# Substitutions in a minibinder against a YraN family protein

The target is a YraN family protein from Methanomicrobiales archaeon HGW-Methanomicrobiales-4.

Target sequence: MTAGPEYLNRRAAGYIARDLLIKQGFEVVRVAERHSTTRTGFHLIAWNDQSGVIFIRVRGSRIRRTSCSLQEELSLLCAHVLTRRYPGELQYWVRDGDTWTRYRIYAGGAVRIPEAGSDIR

Starting binder sequence: MKRYRFEAFLDPPDEDGNRPAAAFLTDKRTGQVLFVPAVLLPDGELRFTEPEDADASVFELFEIAKRLFRIFVELHRRFGPTQVRIDA

Structure prediction before any mutation:
């Protein structure tokens, strides 16, 4: 066993997110581990012919209370956007069971993306 | 008829006396949810970062959240630590 439960959950969620984006017509690149950080980086880069580049951080299902809380991670991501100049928007995708909660991250806050219509554009 | 739900969290002071804080604001009419981080300074002032490149509706919610956050801090100051939910 070479990885902990949070890494395995995140990795699985990342592949599922990539597949969803591909099915919806996005080009998707997964970020190699050596080019990402576990706390402030992103895992996917996606774009299509109608949207700019989207940077996506993925969080897998939460099973234990040893991870950073949702509001703690949202706060870190907002601070990260403030100090970094992404050439696109940052989104945070949280998987819980078979469902996703997605947030668009701004320097000063985050907004939950509505799930109605299931369009991720 | 209460339109907004505001839920805030206030952490213990750090080494500099600053208290990390955060809140979720729900607009019950539209279903919009805004998350707002903040810092409570030792002098009692709340510090926010203004969102950039956000839609007008996000800016409007942000202004509402700032007002409710100030009310939350005043309630916390007067009545001690609570996990306060404000319906407005």

All structures and binding outcomes here are computed predictions about the interface, and none has been checked by experiment.

Round 1. P37L and D53V are made together. Binder Pro37, in strand 3, rests against the target's helical Ser75 and Cys78 and its loop residue Gly108, while binder Asp53, in a loop, grazes target Arg104 and Tyr106. Predicted affinity decreases sharply, and the starting design is retained. Leu37 keeps the proline's partners and adds a backbone hydrogen bond to Gly108, but Val53 has no lasting contact. Binder Phe24 and Phe35 gain target Gln71 and Gly109, respectively, and binder Ala54 loses Tyr106. The added contacts may fail to offset the loss of a rigid proline or of a negative charge, but the two substitutions cannot be separated.

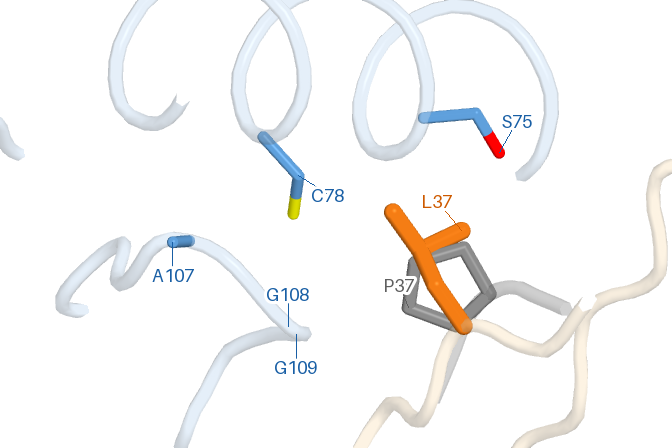
P37L beside target Ser75, Cys78, Ala107, Gly108 and Gly109, with the old side chain in gray, the new one in orange and target residues in blue. The close-ups each come from a single predicted structure, whose polar contacts are dashed; the text follows the consensus of the predictions, so the two can differ.

Round 2. E7L replaces a glutamate in binder strand 1 that makes no regular contact with the target. The substitution is predicted to be deleterious and is dropped. Leu7 does not engage the target either, so the contacts offer no explanation. An effect on the binder's own fold is possible.

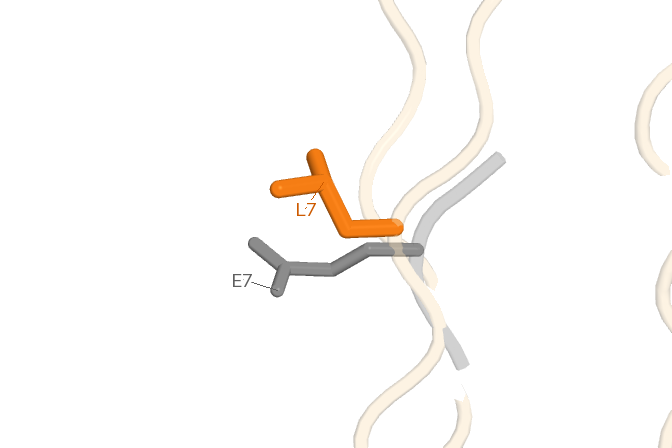
E7L, with no target residue close enough to be drawn.

Round 3. A54G removes the methyl group of a binder loop alanine that lies against target Tyr106. Predicted affinity is essentially unchanged, and alanine stays. Gly54 no longer holds the tyrosine, while binder Pro37 picks up target Gly109. The small contact made by Ala54 appears to contribute little, or to be easily compensated.

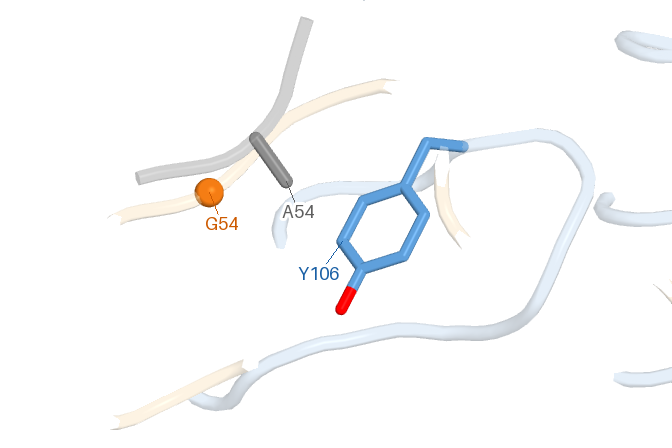
A54G next to target Tyr106.

Round 4. P51L changes a binder loop proline that also sits against target Tyr106. Predicted affinity increases, making this the best design so far. Leu51 keeps the tyrosine contact and extends to target Gly108. The longer nonpolar side chain probably covers more of the patch formed by the aromatic ring and the glycine, whose lack of a side chain leaves the target backbone open to close approach.

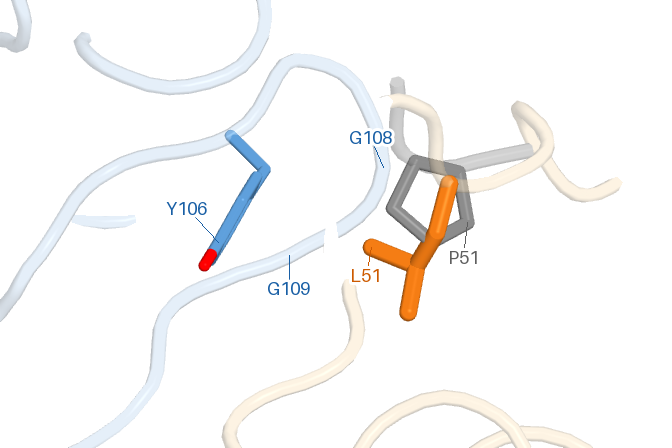
P51L with target Tyr106, Gly108 and Gly109.

Round 5. F9H and P37Y are tried on the Leu51 design. There, binder Phe9 in strand 1 leans on target Gln71, and binder Pro37 meets target Ser75, Cys78 and Gly108. The pair is predicted to be strongly deleterious and is discarded. The binder adopts a different pose, in which neither His9 nor Tyr37 maintains contact. A tyrosine may be too large for the space between the target's helix and loop, although the more polar ring at position 9 could share the responsibility.

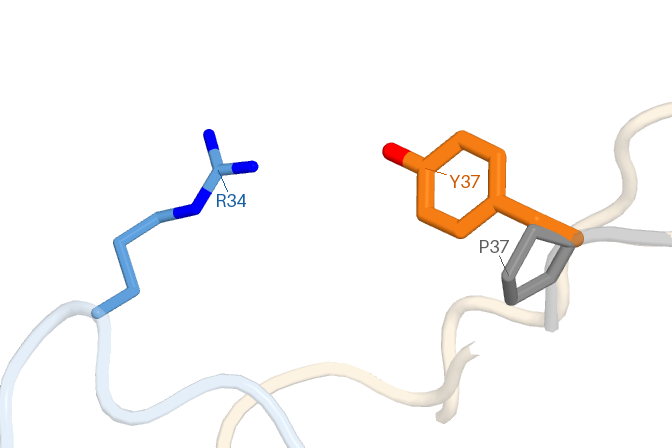
P37Y with target Arg34, the old binder laid onto the new pose.

Round 6. D53G removes the binder aspartate side chain that brushes target Arg104 and Tyr106. The substitution is predicted to be neutral, so Asp53 remains. Gly53 stays in marginal contact with the same residues, and the carboxylate seems dispensable. This makes loss of charge a less likely explanation for round 1, though it does not clear valine, whose backbone preferences are very different from those of glycine.

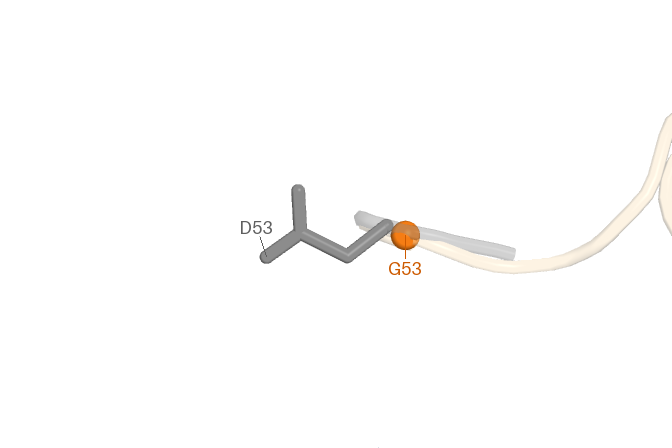
D53G, with no target residue within drawing distance.

Round 7. E52D shortens an acidic binder loop residue that only skims target Tyr106. There is no appreciable change in predicted affinity, and Glu52 is kept. Asp52 makes the same light contact. With the negative charge preserved, the exact reach of this side chain appears to matter little.

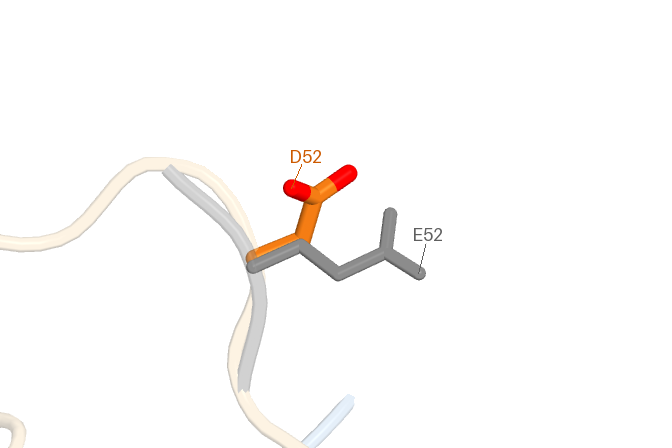
E52D, with no target residue near enough to appear.

Round 8. L51H puts histidine in place of the binder leucine that covers target Tyr106 and Gly108. Predicted affinity decreases, and Leu51 is carried on. His51 retains Gly108 but loses the tyrosine, while binder Phe62 gains a contact with target Gly109. Together with round 4, this suggests that position 51 works best when it spans both Tyr106 and Gly108. The polar imidazole is also likely to be more costly than leucine to withdraw from water.

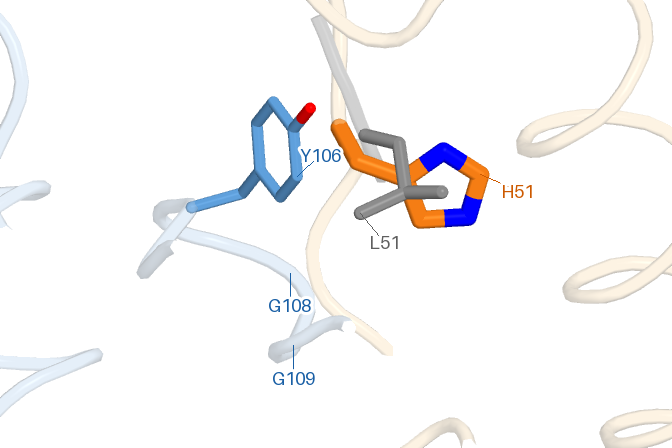
L51H facing target Tyr106, Gly108 and Gly109.

Round 9. V33Y and P37R both alter binder strand 3. Val33 lies against target Arg112 and shares a backbone hydrogen bond with it, and Pro37 contacts target Ser75, Cys78 and Gly108. A large decrease in predicted affinity follows, and neither substitution is kept. The binder docks differently, with both Tyr33 and Arg37 disengaged. Leucine, tyrosine and arginine at position 37 have now each appeared in a much poorer design, which suggests a need for a compact, rigid residue. Each came with a second substitution, however, so the case is circumstantial.

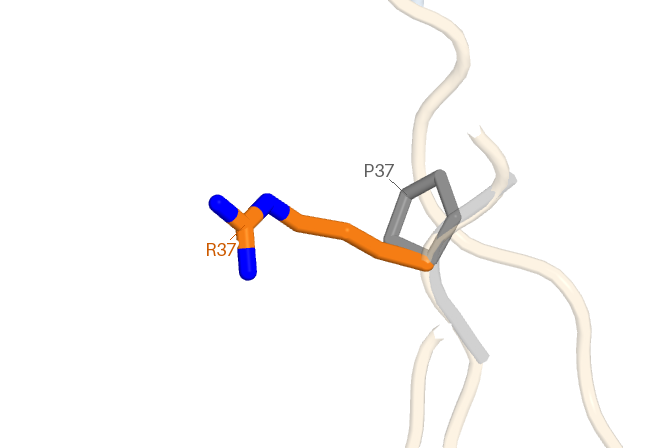
P37R with the old binder laid onto the new pose and no target residue close enough to be drawn.

Round 10. L51F and D55P are introduced in the same binder loop. Leu51 contacts target Tyr106 and Gly108, whereas Asp55 has no consistent partner on the target. The combination is predicted to be beneficial and becomes the best design so far. Phe51 keeps the leucine's contacts and adds target Gly109, and Pro55 just reaches Tyr106. A flat, nonpolar ring plausibly suits the exposed backbone of the adjacent glycines, while proline may stiffen the binder loop. Neither substitution is tested alone, so the gain belongs to the pair.

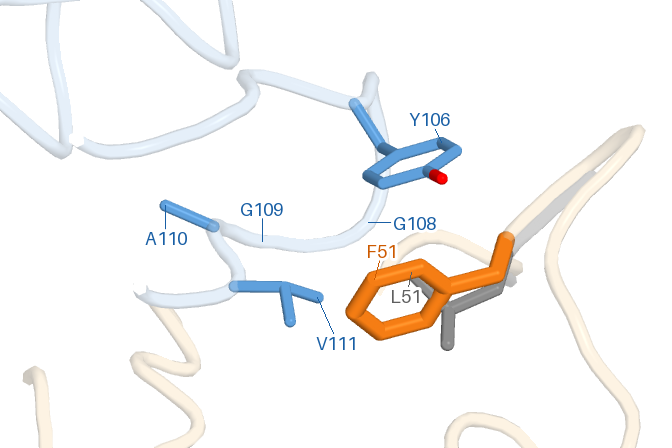
L51F with target Tyr106, Gly108, Gly109, Ala110 and Val111.

Round 11. E52K, made on the design carrying Phe51 and Pro55, reverses the charge of the binder glutamate at the edge of target Tyr106. Predicted affinity decreases greatly, so glutamate stays. The binder shifts on the target, and Lys52 finds no stable partner. The loss of so faint a contact hardly explains the result. Since aspartate is tolerated in round 7, charge may be what matters, either for the shape of the loop or through a longer-range interaction with basic target residues such as Arg104.

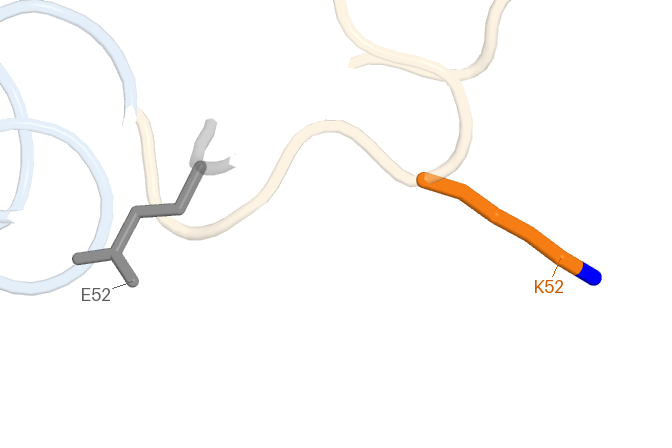
E52K with the old binder superposed on the new pose and no target residue near enough to be shown.

Round 12. F24M is combined with A54S. Binder Phe24, in strand 2, presses against Leu70 and Leu74 of the target helix, and binder Ala54 lies on target Tyr106. Together they are predicted to be deleterious and are set aside. Met24 makes only glancing contact with target Leu74 and Tyr103, as does Ser54 with Tyr106. Flexible methionine probably covers the leucines less well than a broad ring. The neutral A54G result points toward position 24 as the cause, but a penalty from the serine hydroxyl cannot be excluded.

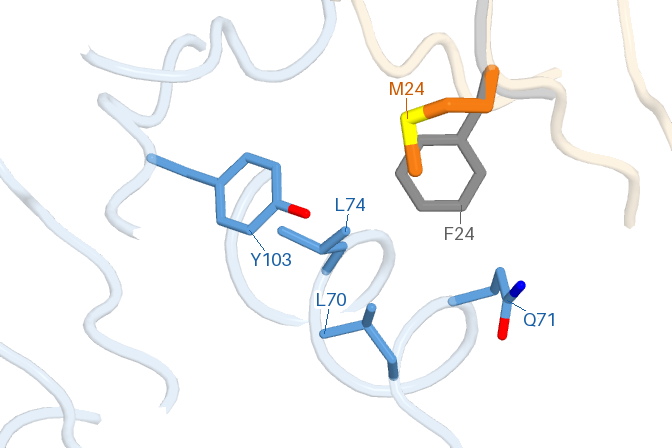
F24M among target Leu70, Gln71, Leu74 and Tyr103.

Round 13. V33E is paired with D53G. Binder Val33 has its packing contact and backbone hydrogen bond with target Arg112, and binder Asp53 lightly touches target Arg104 and Tyr106. Predicted affinity holds about level, and the pair is not adopted. Glu33 preserves the valine's interactions, adds a salt bridge to Arg112, and both lies against and hydrogen bonds to target Tyr103. Gly53 grazes only Tyr106. Because D53G alone is neutral in round 6, V33E probably has little net effect as well. Its new polar bonds may merely repay the cost of desolvating and ordering a glutamate.

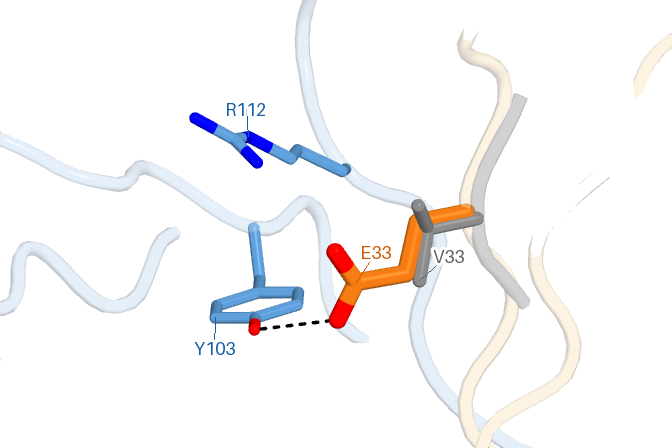
V33E with target Tyr103 and Arg112.

Round 14. D11N neutralizes a binder loop aspartate that has no persistent contact with the target. The predicted effect on binding is neutral, leaving the best design so far as it is. Asn11 likewise stays out of the interface, which is probably why the charge makes so little difference.

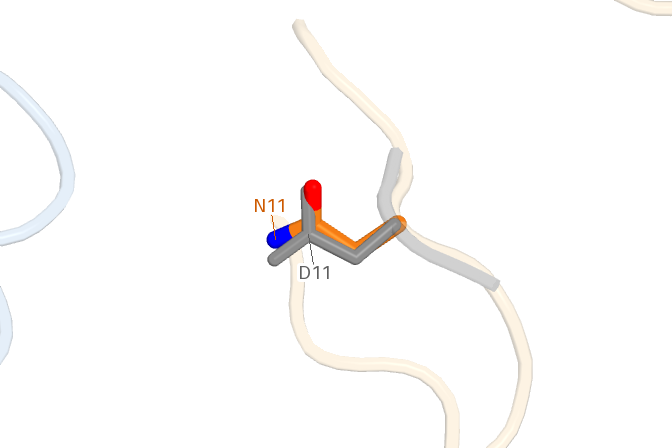
D11N, with no target residue close enough for inclusion.

Round 15. E50P places a proline in the binder loop where Glu50 brushes target Ala107 and Gly108. Predicted affinity stays about the same, and the substitution is not carried forward. Pro50 has the same faint contacts. The backbone here apparently accepts the constraint of a ring without profiting from it.

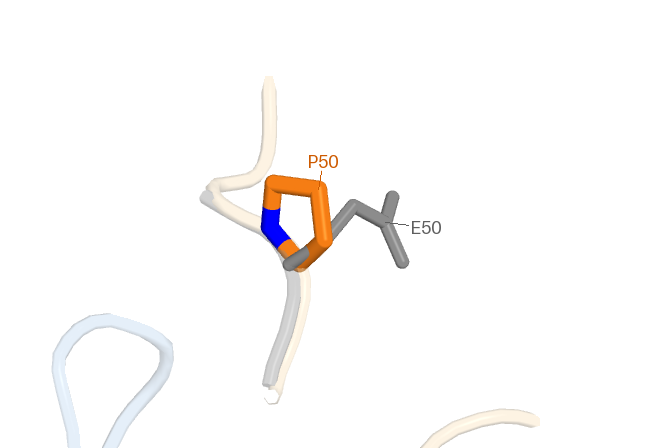
E50P, with no target residue in drawing range.

Round 16. E50K reverses the charge of that same binder glutamate on the fringe of target Ala107 and Gly108. This too is predicted to be neutral, and Glu50 remains. Lys50 touches those residues just as lightly. Acidic, basic and cyclic side chains all serve, suggesting that position 50 faces mostly solvent. The contrast with E52K shows how differently the same charge reversal can fare only two residues away.

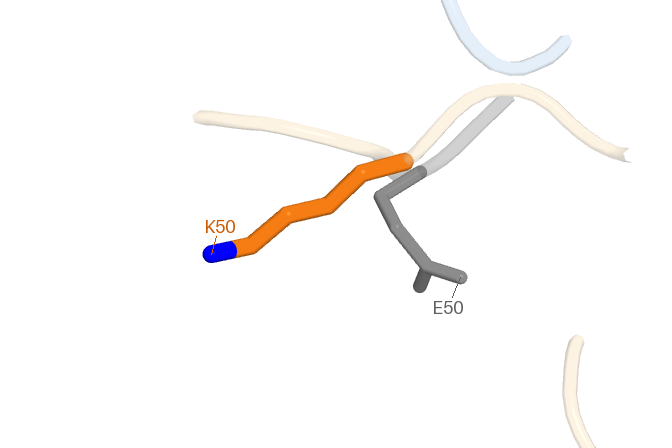
E50K, with no target residue sufficiently close to be drawn.

Round 17. V33E and F35Q are made in binder strand 3. Val33 pairs with target Arg112, while Phe35 nestles among target Gln71, Leu74, Ser75, Cys78 and Ala110 and forms a backbone hydrogen bond with Ala110. Predicted affinity decreases steeply, and the variant is dropped. Both backbone bonds survive, but the pose shifts. Gln35 gives up the helix to contact and hydrogen bond with target Tyr103. Glu33 also bonds to Tyr103 and forms a salt bridge with target Arg62. Binder Phe9, Phe24 and Thr49 lose target Gln71, Leu74 and Gly108, respectively, while binder Ala22, Pro37 and Phe51 gain target Gln71, Leu74 and Val111. As V33E is tolerated in round 13, F35Q is the likelier cause: new polar bonds seem a poor replacement for an aromatic ring at the center of the interface.

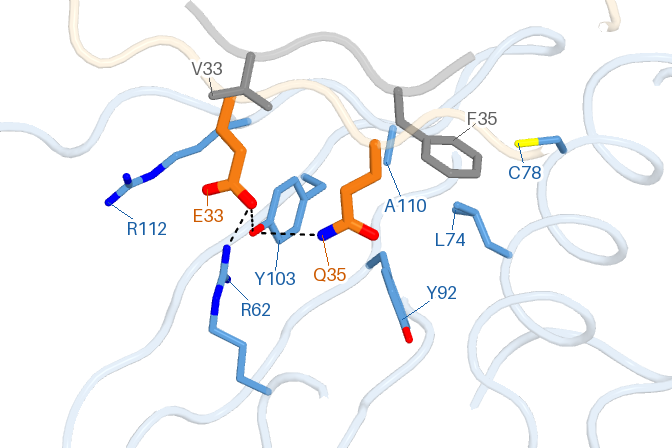
F35Q and V33E with target Arg62, Leu74, Cys78, Tyr92, Tyr103, Ala110 and Arg112.

Round 18. Q32L and F69M change binder residues in strand 3 and helix 1, respectively, neither of which regularly meets the target. The pair is predicted to be deleterious and is not kept. Leu32 makes slight contact with target Val111, and Met69 remains away from the interface. These contacts do not account for the decrease, which might instead reflect altered packing within the binder.

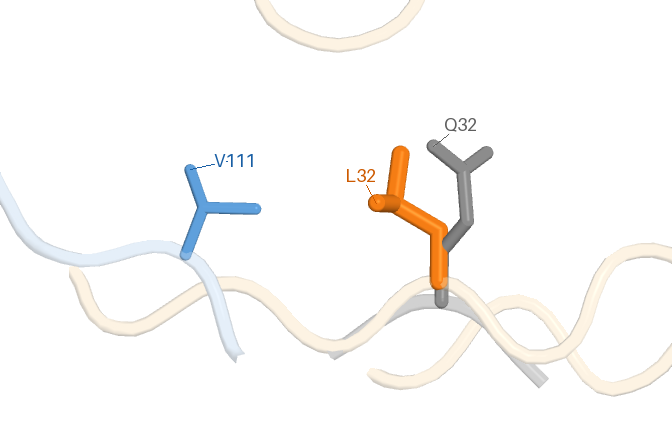
Q32L near target Val111.

The best design overall is the one from round 10. It differs from the start by P51F, reached by way of leucine, and D55P. Its predicted affinity is higher than that of the starting design, and its interface is modelled with confidence.

Final binder sequence: MKRYRFEAFLDPPDEDGNRPAAAFLTDKRTGQVLFVPAVLLPDGELRFTEFEDAPASVFELFEIAKRLFRIFVELHRRFGPTQVRIDA

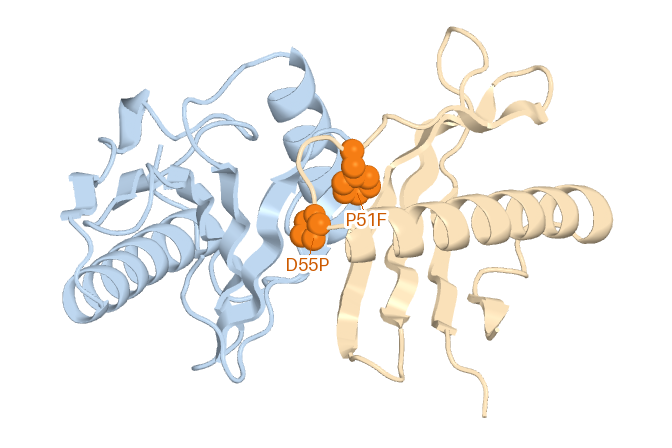
The whole final complex, with the target in pale blue, the binder in pale orange and the side chains that differ from the start as orange spheres.

For this target, the predictions favor a binder strand that pairs with the target's backbone, flanked by nonpolar side chains. Binder Val33 and Phe35 make backbone hydrogen bonds to target Arg112 and Ala110, and the backbone of binder Gly31 also bonds to Arg112. Position 33 appears to accept valine or glutamate. Against the target helix, phenylalanine is favored at binder position 35, which reaches from Gln71 to Cys78, and at position 24, which covers Leu70 and Leu74. A compact proline at 37 fits beside target Ser75 and Cys78, and binder Phe9 adds contact with Gln71. These preferences are inferred from paired substitutions.

Over target Tyr106, Gly108 and Gly109, the predictions favor a large nonpolar side chain at binder position 51. Leucine does better than proline or histidine, and phenylalanine accompanied by Pro55 does better still. Binder Thr49, against target Leu82, Ala107 and Gly108, and binder Val58, against target Val111, extend the interface but are untested. The changes tried at binder positions 11 and 50 make little predicted difference, as does glycine at 53 or 54. The predictions argue against bulky residues at 37, polar residues at 35 or 51, and lysine in place of the acidic residue at 52. They also favor keeping binder Glu7, Gln32 and Phe69 despite their lack of target contacts, and give no support to trading nonpolar packing for extra hydrogen bonds or salt bridges.